# Recognition of a MoaD/ThiS-Family Protein by an Antibody Fv

The target is a MoaD/ThiS-family protein from Actinomycetes, possibly one domain of a longer chain. Proteins of this family are small, ubiquitin-like sulfur carriers. The binder is an antibody Fv, a heavy-chain and a light-chain variable domain, and residues are numbered sequentially along each chain shown.

Target sequence: MADPHSISVRYFAAAADVSGCRSEVVAISPDNTLAELVAVLVGRYGPEMERVLSVSAFLVGDELTRDVSRASGSAVDILPPFAGG

Starting binder, heavy chain then light chain: VH: EVQLVESGPALVKPTQTLTLTCSFSGFSSSTSDFGLSWIRQPPGKALEWLALILEIDDDDYITYSSSLKTRLTISKDTSKSQVVLTMTNMDPVDTATYYCARAIDDEETGSPYFDLWGRGTLVTVSS VL: QPVLTQPPSASGTPGQRVTISCSGSSSNLGGSEVSWYQQVPGTAPKLLIYGNSNRPSGVPDRFSGSKSATSASLAISGLQSEDEADYYCAAEDPKRAFAEVFGGGTKLTVL

Folding the sequences together gives this model.
């Protein structure tokens, strides 16, 4: 059962470089929007995280999205742009 | 040199399942740097996007055309450098040239585009 | 699914400048970058423009792109006979990452 007070975050590529970790638990409700999660992460890691997140896609449940107005849910993967090959 | 080659049957009967393979070569072996899409084009008509598979590290991420998703399955076989598209319940309106294309996500904006396309393979569904 | 609207045809004579429009809504063009593809009849599409205005290596500088909030434009200056082709705009559906939408295409005739 998902913890109603925390969100599990996985970081990939540039996001992992900026955070310095591959994953962490953020103590905010899964009912908060992705925009609110982004604000928390920017507050924690600074303007380089803001730049990375502004161009990232997010996996929420089984849905890939760039729409940060939706609820974050209990687990979020952060997928910065990829160059291919 | 990076190359993409589509293969599959030239002719299928209505209700059959279509299986198409995109063979790719010349790609880097990076586990975080792979995106490949299928796009089709009925004769004389516009391009229609079908599906995309994206590999980031050890995870695959997949998106399908919302109108066709119940008929489509995309998968990757990295041991053979191939991506496979399956489309069920084929109908004459599905007659088209099917392309695979490499997807790149723009580093500045996070907007995808297709920088390399295969030559396409024509699939005709008999009437 | 969002719709990108292009004029079905355009024409010009060698040496002229031609523009091809791509109209969308704020929901698909207001937050997304546009790419453009050239398709010579009988061949696969080829990337001309990405990120609204960037040319990949090998695309002549007479091809240029621009974008406003709900519209994008491809301009071809110094029109040449080999520019006779179909041209497609494309953009991401902002609600479904990596789900692309193509415009209906514009057939360019060089007179």
């Amino acid at each position: 059962m998902a913890d109603p007070h925390s969100i599990s975050v996985r970081y990939f590529a540039a996001a992992a470089d900026v955070s310095g970790c591959r994953s962490e638990v953020v103590a905010i409700s899964p009912d908060n929007t992705l925009a609110e999660l982004v604000a928390v992460l920017v507050g924690r890691y600074g303007p380089e995280m803001e730049r990375v997140l502004s161009v990232s896609a997010f996996l929420v449940g089984d849905e890939l999205t760039r729409d940060v107005s939706r609820a974050s849910g209990s687990a979020v993967d952060i997928l910065p742009p990829f160059a291919g090959g | 040199e990076v190359q993409l080659v589509e293969s599959g049957p030239a002719l299928v009967k209505p209700t059959q399942t279509l299986t198409l393979t995109c063979s790719f070569s010349g790609f880097s072996s990076s586990t975080s740097d792979f995106g490949l899409s299928w796009i089709r084009q009925p004769p004389g008509k516009a391009l229609e996007w079908l599906a995309l598979i994206l590999e980031i590290d050890d995870d695959d991420y997949i998106t399908y055309s919302s109108s066709l998703k119940t008929r489509l399955t995309i998968s990757k076989d990295t041991s053979k450098s191939q991506v496979v598209l399956t489309m069920t319940n084929m109908d004459p309106v599905d007659t088209a040239t099917y392309y695979c294309a490499r997807a790149i996500d723009d580093e500045e904006t996070g907007s995808p585009y297709f920088d390399l396309w295969g030559r396409g393979t024509l699939v005709t569904v008999s009437s | 699914q969002p719709v990108l609207t292009q004029p079905p045809s355009a024409s010009g004579t060698p040496g002229q400048r031609v523009t091809i429009s791509c109209s969308g809504s704020s929901s698909n063009l207001g937050g997304s970058e546009v790419s453009w593809y050239q398709q010579v009849p009988g061949t696969a599409p080829k990337l001309l423009i990405y990120g609204n205005s960037n040319r990949p290596s090998g695309v002549p500088d007479r091809f240029s792109g621009s974008k406003s909030a709900t519209s994008a434009s491809l301009a071809i200056s110094g029109l040449q006979s080999e520019d006779e082709a179909d041209y497609y705009c494309a953009a991401e559906d902002p609600k479904r990452a990596f789900a692309e939408v193509f415009g209906g295409g514009t057939k360019l005739t060089v007179l």

The site on the target combines a greasy strand surface (F12, L59, L64, L79), charged residues (R10, R22, R66, D67, D77) and a C-terminal loop running from P80 to G85. In the starting model, heavy-chain I56, D57 and Y61 cover the strands, heavy-chain L54 and D105 meet target F82, and light-chain E92 and F98 hold target R66 and the A57/L64 patch.

Structures and outcomes alike are computed: a structure prediction model's interface score, not a laboratory assay, decides each verdict, and whether any of these designs really binds is unknown.

## 1. Trial 1: heavy-chain D57V/P112E and light-chain E92Y

Heavy-chain D57 packed on target F12, and light-chain E92 both packed on target R66 and formed a salt bridge with it. Heavy-chain P112 only grazed R66. Together the edits were predicted to destabilize the complex severely, and the incumbent stayed. The variant could not be placed with confidence, so it offers no new contacts to read. One plausible factor is that tyrosine at light-chain 92 has no negative charge to offer R66.

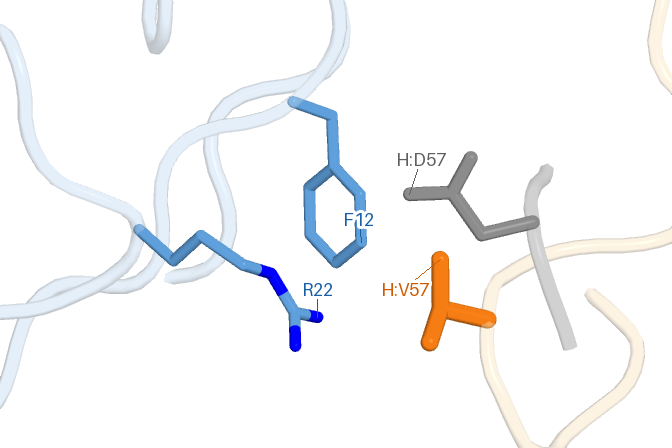
Heavy-chain D57V near target F12 and R22, with the variant laid onto the earlier design's pose; the old side chain is gray, the new one orange and the target's residues blue. Each close-up shows one of several predicted models, with close polar atoms joined by dashes; some don't hold up in repeat predictions, and the text doesn't count them.

## 2. Trial 2: heavy-chain D33S/G35L and light-chain R96Q

All three positions sat at the margin: heavy-chain D33 near target A83, heavy-chain G35 near F82, and light-chain R96 near L64. The predicted effect was neutral, and the incumbent was kept. S33 now packed on F82, while L35 found no steady partner and Q96 stayed marginal. Around them, heavy-chain I56 and E107 picked up contacts with F82 as heavy-chain L54 and D105 lost theirs. This exchange may be why little changed overall.

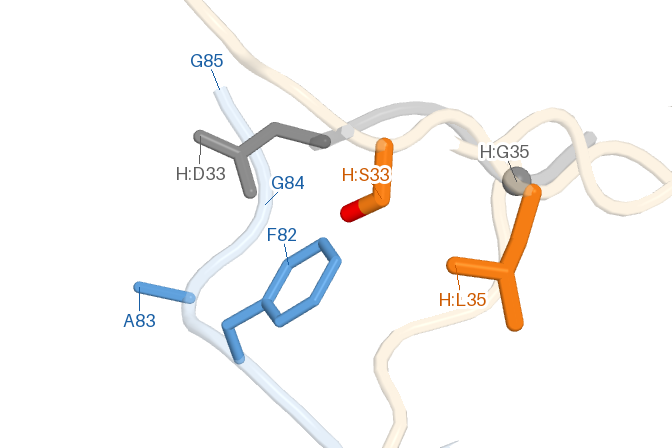
Heavy-chain D33S and G35L beside target F82, A83, G84 and G85.

## 3. Trial 3: heavy-chain D33E/L54I/I56T/D57G

Here the edits fell mostly on the second heavy-chain loop, where L54 packed on target F82, I56 on F12 and L79, and D57 on F12. The result was a predicted loss, and the incumbent stood. I54 still packed on F82 and E33 remained peripheral, but T56 made only slight contact with F12 and L79, and G57 had no steady contact at all. Threonine is more polar than isoleucine and glycine has no side chain, so the greasy strand surface was probably left poorly covered.

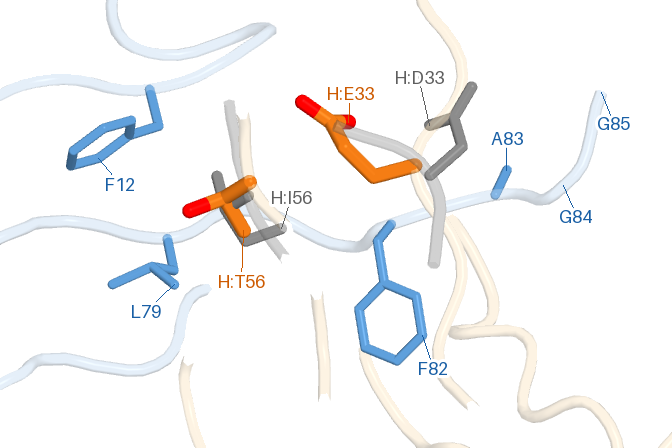
Heavy-chain D33E and I56T, with target F12, L79, F82, A83, G84 and G85.

## 4. Trial 4: heavy-chain I56M/D57E/D105S

I56 and D57 covered target F12 as before. Heavy-chain D105 formed a salt bridge with target R66, packed on P81 and F82, and shared a backbone-to-backbone hydrogen bond with F82. This combination was predicted to stabilize the complex and became the new incumbent. M56 kept both greasy contacts, and E57 added a salt bridge with target R22. S105 gave up the pairing with R66, but its side chain gained a hydrogen bond to the backbone of F82. The new opposite-charge pair at R22 may have helped, though the three edits cannot be separated.

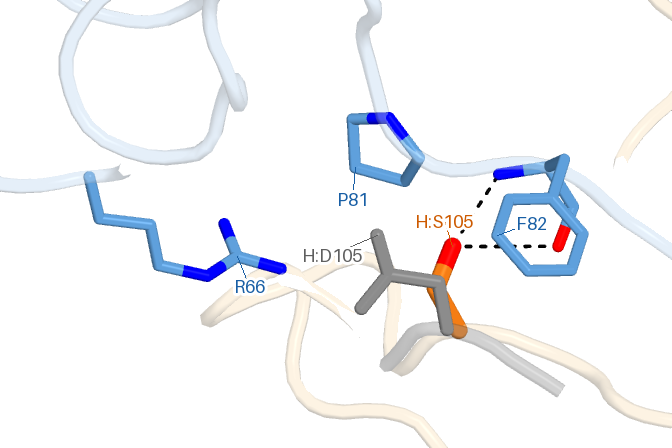
Heavy-chain D105S at target R66, P81 and F82.

## 5. Trial 5: heavy-chain D59V/I104T/E107F

Heavy-chain D59 formed a salt bridge with target R10, I104 packed on A83 and G84, and E107 lay loosely against V55 and P81. The trial brought a further predicted gain, and all three edits were carried forward. V59 exchanged the salt bridge for packing on F12, the T104 side chain hydrogen-bonded to the backbone of G84, and F107 stayed peripheral. Valine's greasy side chain is a natural match for F12, which may be part of the reason.

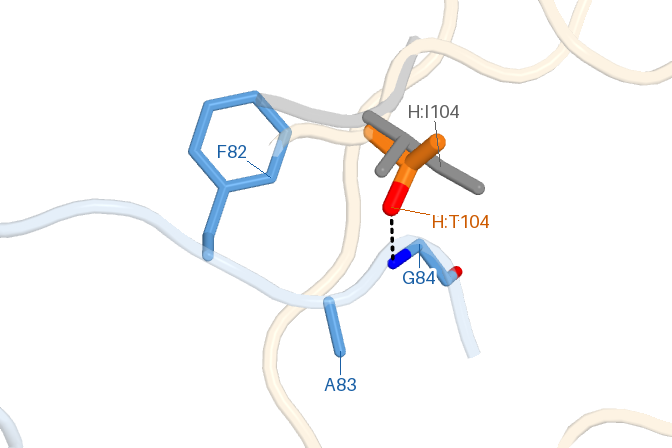
Heavy-chain I104T at target F82, A83 and G84.

## 6. Trial 6: heavy-chain F34L/L54M and light-chain F98W

Light-chain F98 packed on target A57, L64 and F82, and heavy-chain L54 on F82. Heavy-chain F34 merely brushed A83 and G84. These edits were predicted to destabilize the complex, so the incumbent held. M54 stayed on F82, but W98 traded F82 for L79, and heavy-chain Y61 lost its packing on L64. The larger tryptophan may fit this patch less well than phenylalanine.

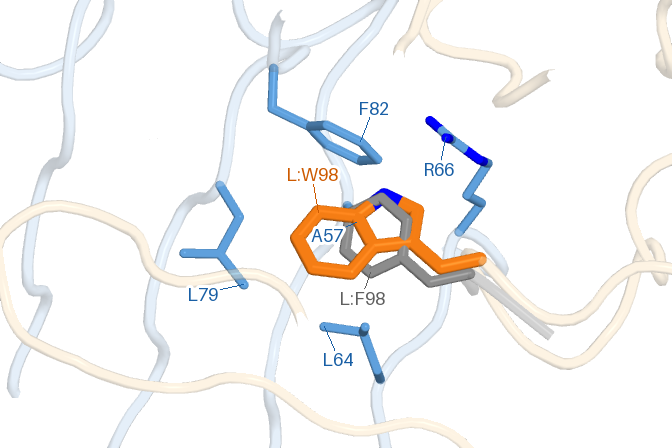
Light-chain F98W among target A57, L64, R66, L79 and F82.

## 7. Trial 7: heavy-chain Y61H/T104D/S105N/F107Y

Y61 packed on target F12, L59, L64 and L79 and hydrogen-bonded to D77. The T104 and S105 side chains hydrogen-bonded to the backbones of G84 and F82 respectively, and F107 was peripheral. A predicted loss followed, and the incumbent remained. H61 kept the bond to D77 but not the packing on L64; D104 lost its hydrogen bond, and N105 lost the backbone pairing with F82. A new salt bridge between heavy-chain K69 and target D62 did not make up the difference. Histidine is smaller and more polar than tyrosine, which may have cost greasy contact.

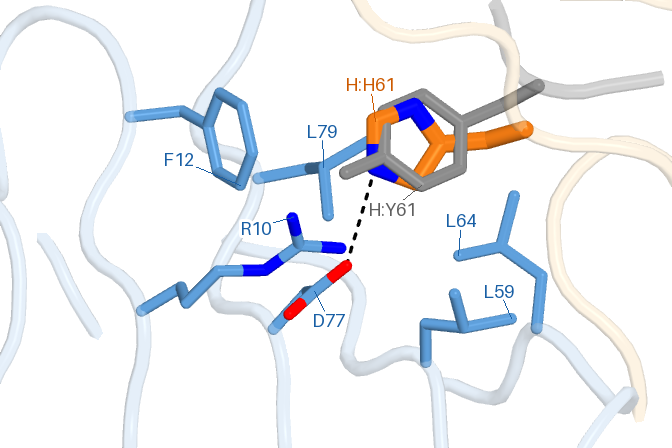
Heavy-chain Y61H amid target R10, F12, L59, L64, D77 and L79.

## 8. Trial 8: heavy-chain F107M and light-chain R96L/F98Y

Light-chain F98 was again the main contact at stake, on target A57, L64 and F82; heavy-chain F107 and light-chain R96 were marginal. The complex was predicted to be about as stable as before, and the incumbent was retained. Y98 kept all three partners, M107 packed on P81, and L96 still only skimmed L64. Tyrosine is close to phenylalanine in size and also aromatic, which probably explains why the patch tolerated it.

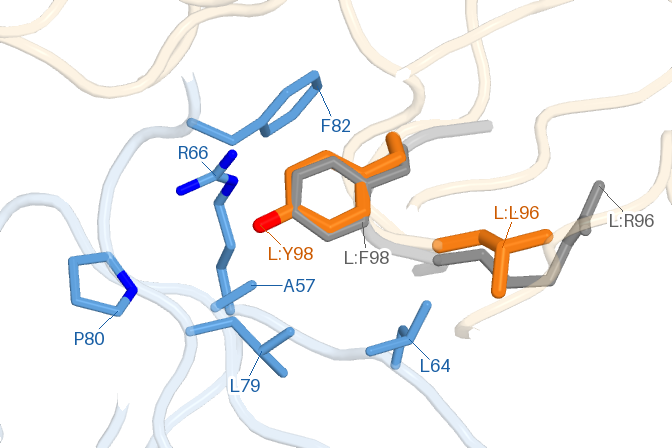
Light-chain F98Y and R96L, with target A57, L64, R66, L79, P80 and F82.

## 9. Trial 9: heavy-chain F34H/S105T and light-chain E92D/F98I

Three established contacts were altered: heavy-chain S105 on the backbone of target F82, light-chain E92 on R66, and light-chain F98 on A57, L64 and F82. A large predicted loss resulted, leaving the incumbent in place. D92 kept the salt bridge but not the packing, T105 lost the backbone-to-backbone bond, and I98 touched only L64. New hydrogen bonds to R66 from light-chain G31 and S32 did not compensate. Isoleucine has no aromatic ring, a likely handicap at 98.

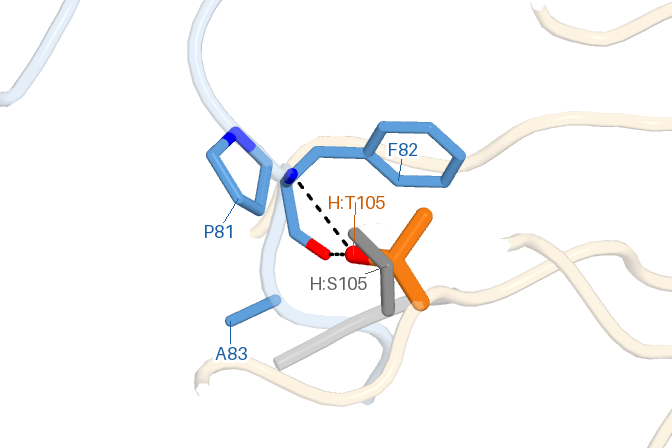
Heavy-chain S105T next to target P81, F82 and A83.

## 10. Trial 10: heavy-chain F27W/E57Y/Y61I

Heavy-chain F27 packed on target G85. E57 packed on F12, formed a salt bridge with R22, and hydrogen-bonded through its side chain to the backbone of A13. Y61 held its greasy patch and D77. The model predicted a severe destabilization, and the incumbent survived. W27 and Y57 actually gained contacts, Y57 reaching L79, P80 and P81, but I61 kept only L64. Neutral tyrosine cannot pair with R22, nor can isoleucine's side chain hydrogen-bond to D77; either could matter.

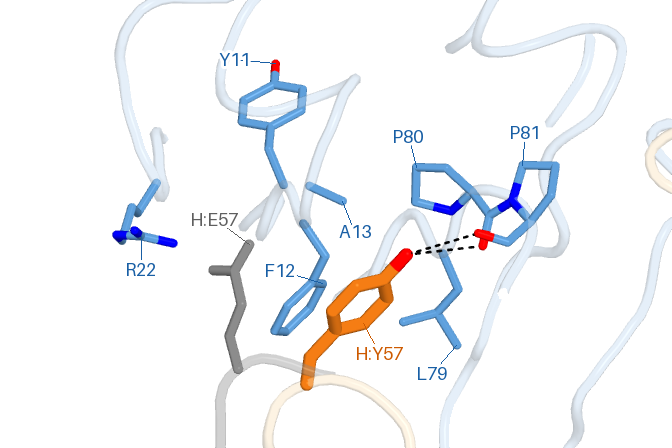
Heavy-chain E57Y near target Y11, F12, A13, R22, L79, P80 and P81.

## 11. Trial 11: heavy-chain T104V/F107M and light-chain L29I

The T104 side chain hydrogen-bonded to the backbone of target G84, F107 was peripheral, and light-chain L29 had no steady contact. No real change was predicted, and the incumbent stayed. V104 packed on A83 instead of hydrogen-bonding, M107 packed on P81, and I29 remained uninvolved. Greasy packing may have offset the lost hydrogen bond.

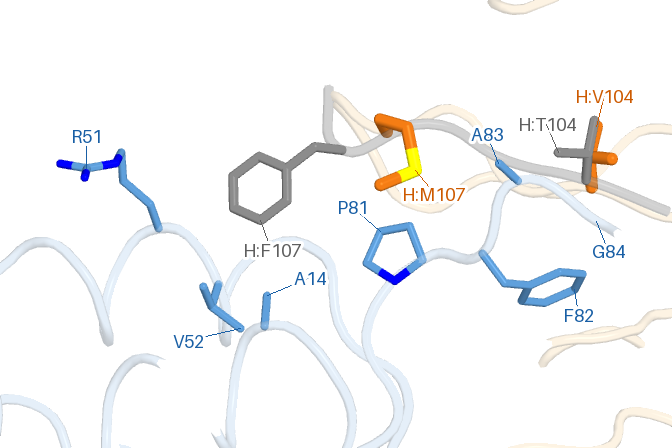
Heavy-chain T104V and F107M, with target A14, R51, V52, P81, F82, A83 and G84.

## 12. Trial 12: heavy-chain S29A/A103L/S111A and light-chain P94I

Only heavy-chain A103 had a firm contact, packing on target F82. S111 grazed R66, while heavy-chain S29 and light-chain P94 had no steady partner. The set was predicted to stabilize the complex and became the incumbent. L103 stayed on F82. I94 packed on R66 and D67, and its backbone hydrogen-bonded with T65, R66 and D67. These new contacts are the likeliest source of the gain, but the edits were not tested apart.

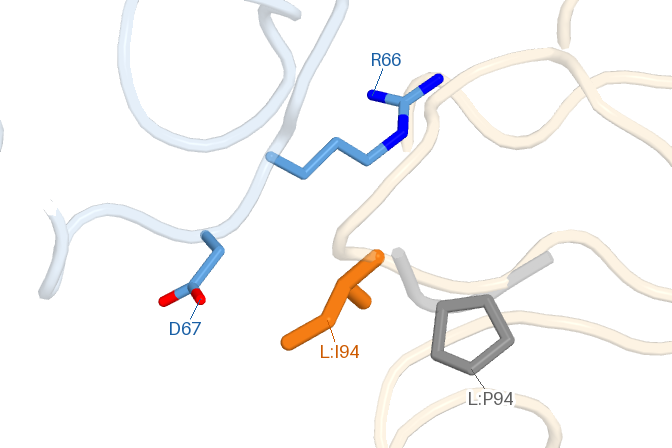
Light-chain P94I at target R66 and D67.

## 13. Trial 13: heavy-chain L54E/L103I/F107I and light-chain R96K

In the incumbent, heavy-chain L54 and L103 packed on target F82, and F107 now lay firmly on P81, F82 and A83. Light-chain R96 was marginal. The outcome was a large predicted loss, with no change of incumbent. E54 still touched F82, but I103 and I107 made only faint contact, and K96 stayed at the edge. Isoleucine lacks phenylalanine's broad ring, which may have weakened the cover over this loop.

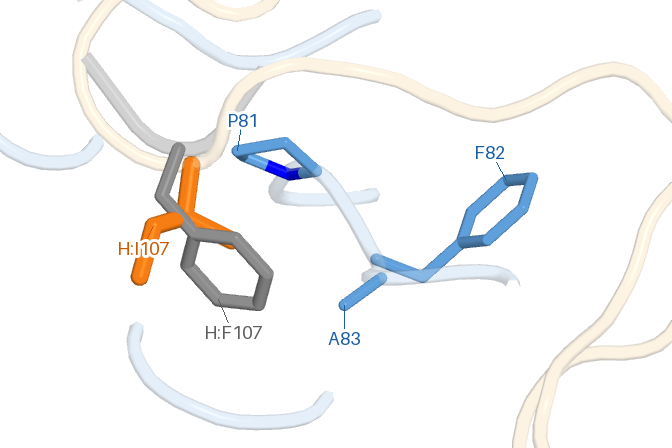
Heavy-chain F107I over target P81, F82 and A83.

## 14. Trial 14: heavy-chain V59I/Y113F and light-chain L29I

Heavy-chain V59 packed on target F12; the other two residues had no steady target contact. The edits were predicted to destabilize the complex, and the incumbent remained. I59 still packed on F12, yet heavy-chain Y61 lost F12 and light-chain I94 lost its packing on R66 and D67. The contacts do not show why such mild edits had these effects.

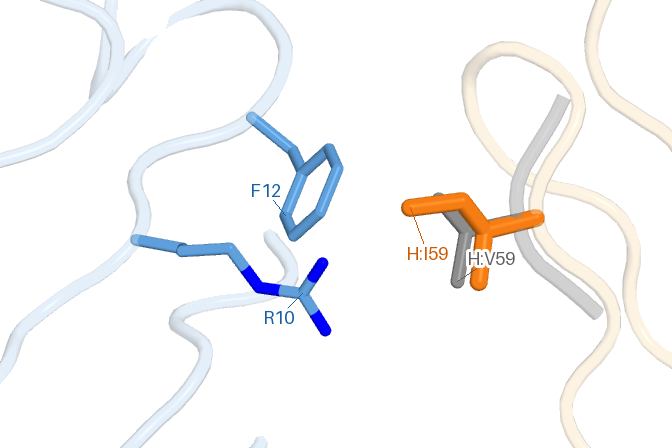
Heavy-chain V59I beside target R10 and F12.

## 15. Trial 15: heavy-chain L54V/E57V/R102N and light-chain F98T

Four contacting residues changed: L54 on target F82, E57 on F12, A13 and R22, R102 on G84, and light-chain F98 on A57, L64 and F82. The predicted loss was large, and the incumbent was kept. With no reliable placement of the variant, its contacts cannot be described. Valine at 57 removes the charge that faced R22, a probable contributor.

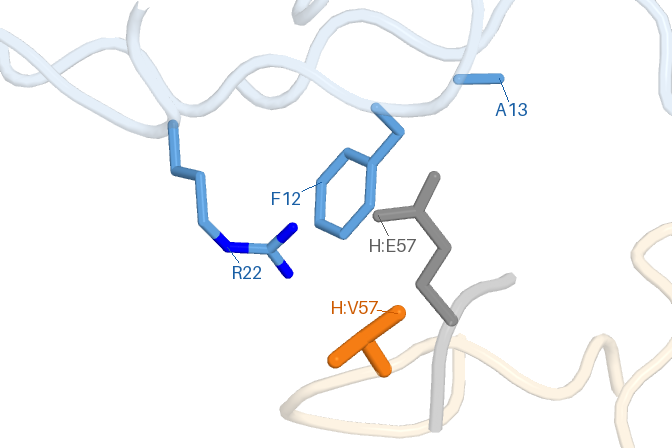
Heavy-chain E57V near target F12, A13 and R22.

## 16. Trial 16: heavy-chain Y61L/S105I and light-chain E92D

Y61 packed on target F12, L59, L64, D77 and L79 and hydrogen-bonded to D77; S105 was bonded to the backbone of F82, and E92 gripped R66. Again the complex was predicted to be strongly destabilized, and the incumbent stood. L61 kept only L59 and L64, I105 packed on P81 and F82 without hydrogen bonds, and D92 retained just the salt bridge. Leucine and isoleucine have no polar side-chain group to replace the lost hydrogen bonds.

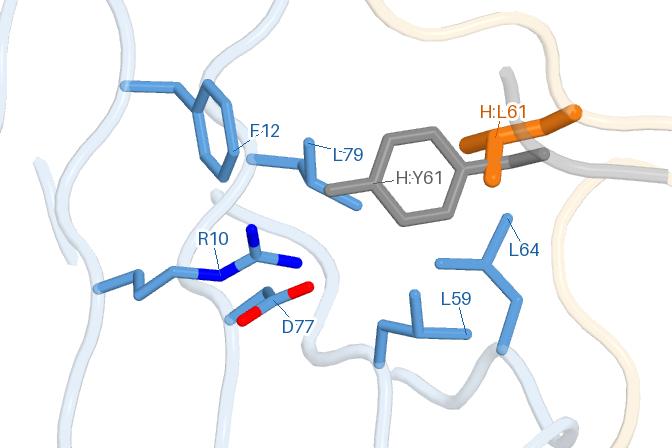
Heavy-chain Y61L amid target R10, F12, L59, L64, D77 and L79.

## The best design and what the target wants

The overall best was the design from trial 12, predicted to be far better than the start. It carries heavy-chain S29A/I56M/D57E/D59V/A103L/I104T/D105S/E107F/S111A and light-chain P94I.

Final binder, heavy chain then light chain: VH: EVQLVESGPALVKPTQTLTLTCSFSGFSASTSDFGLSWIRQPPGKALEWLALILEMEDVDYITYSSSLKTRLTISKDTSKSQVVLTMTNMDPVDTATYYCARLTSDFETGAPYFDLWGRGTLVTVSS VL: QPVLTQPPSASGTPGQRVTISCSGSSSNLGGSEVSWYQQVPGTAPKLLIYGNSNRPSGVPDRFSGSKSATSASLAISGLQSEDEADYYCAAEDIKRAFAEVFGGGTKLTVL

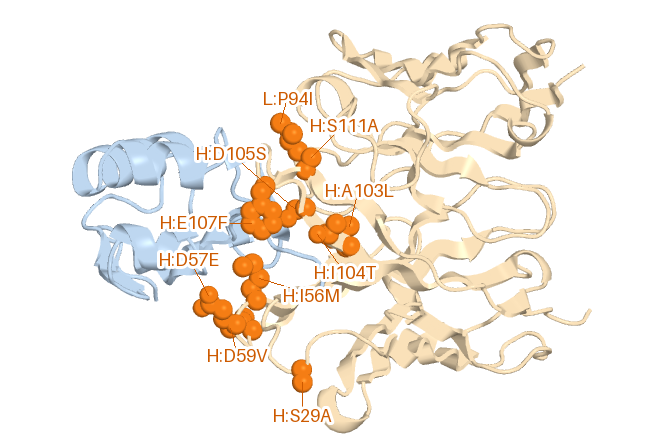
The whole final complex, target pale blue and binder pale orange, with the side chains that differ from the start as orange spheres.

Every trial combined edits, so these lessons are what the predictions favor, not proven single effects. Against the target's strands, they favor a greasy side chain at heavy-chain 56 and 59, an acid at 57 near target R22, and tyrosine at 61, which joins greasy cover to a hydrogen bond with D77. Valine, tyrosine or glycine at 57, and histidine, isoleucine or leucine at 61, appeared only in losing sets.

Around target F82, leucine at heavy-chain 54 and 103 and serine at 105 served best. At 104, threonine and valine were both acceptable, but aspartate came with a loss. Phenylalanine or methionine suited 107; tyrosine and isoleucine did not fare well there.

On the light chain, glutamate at 92 is favored for target R66, since even aspartate came with large losses. Isoleucine at 94 arrived with a gain, and 98 wants phenylalanine or tyrosine rather than tryptophan or a smaller, non-aromatic residue. Above all, the predictions advise against giving up charge opposite R22 or R66, or the aromatic cover over A57 and L64.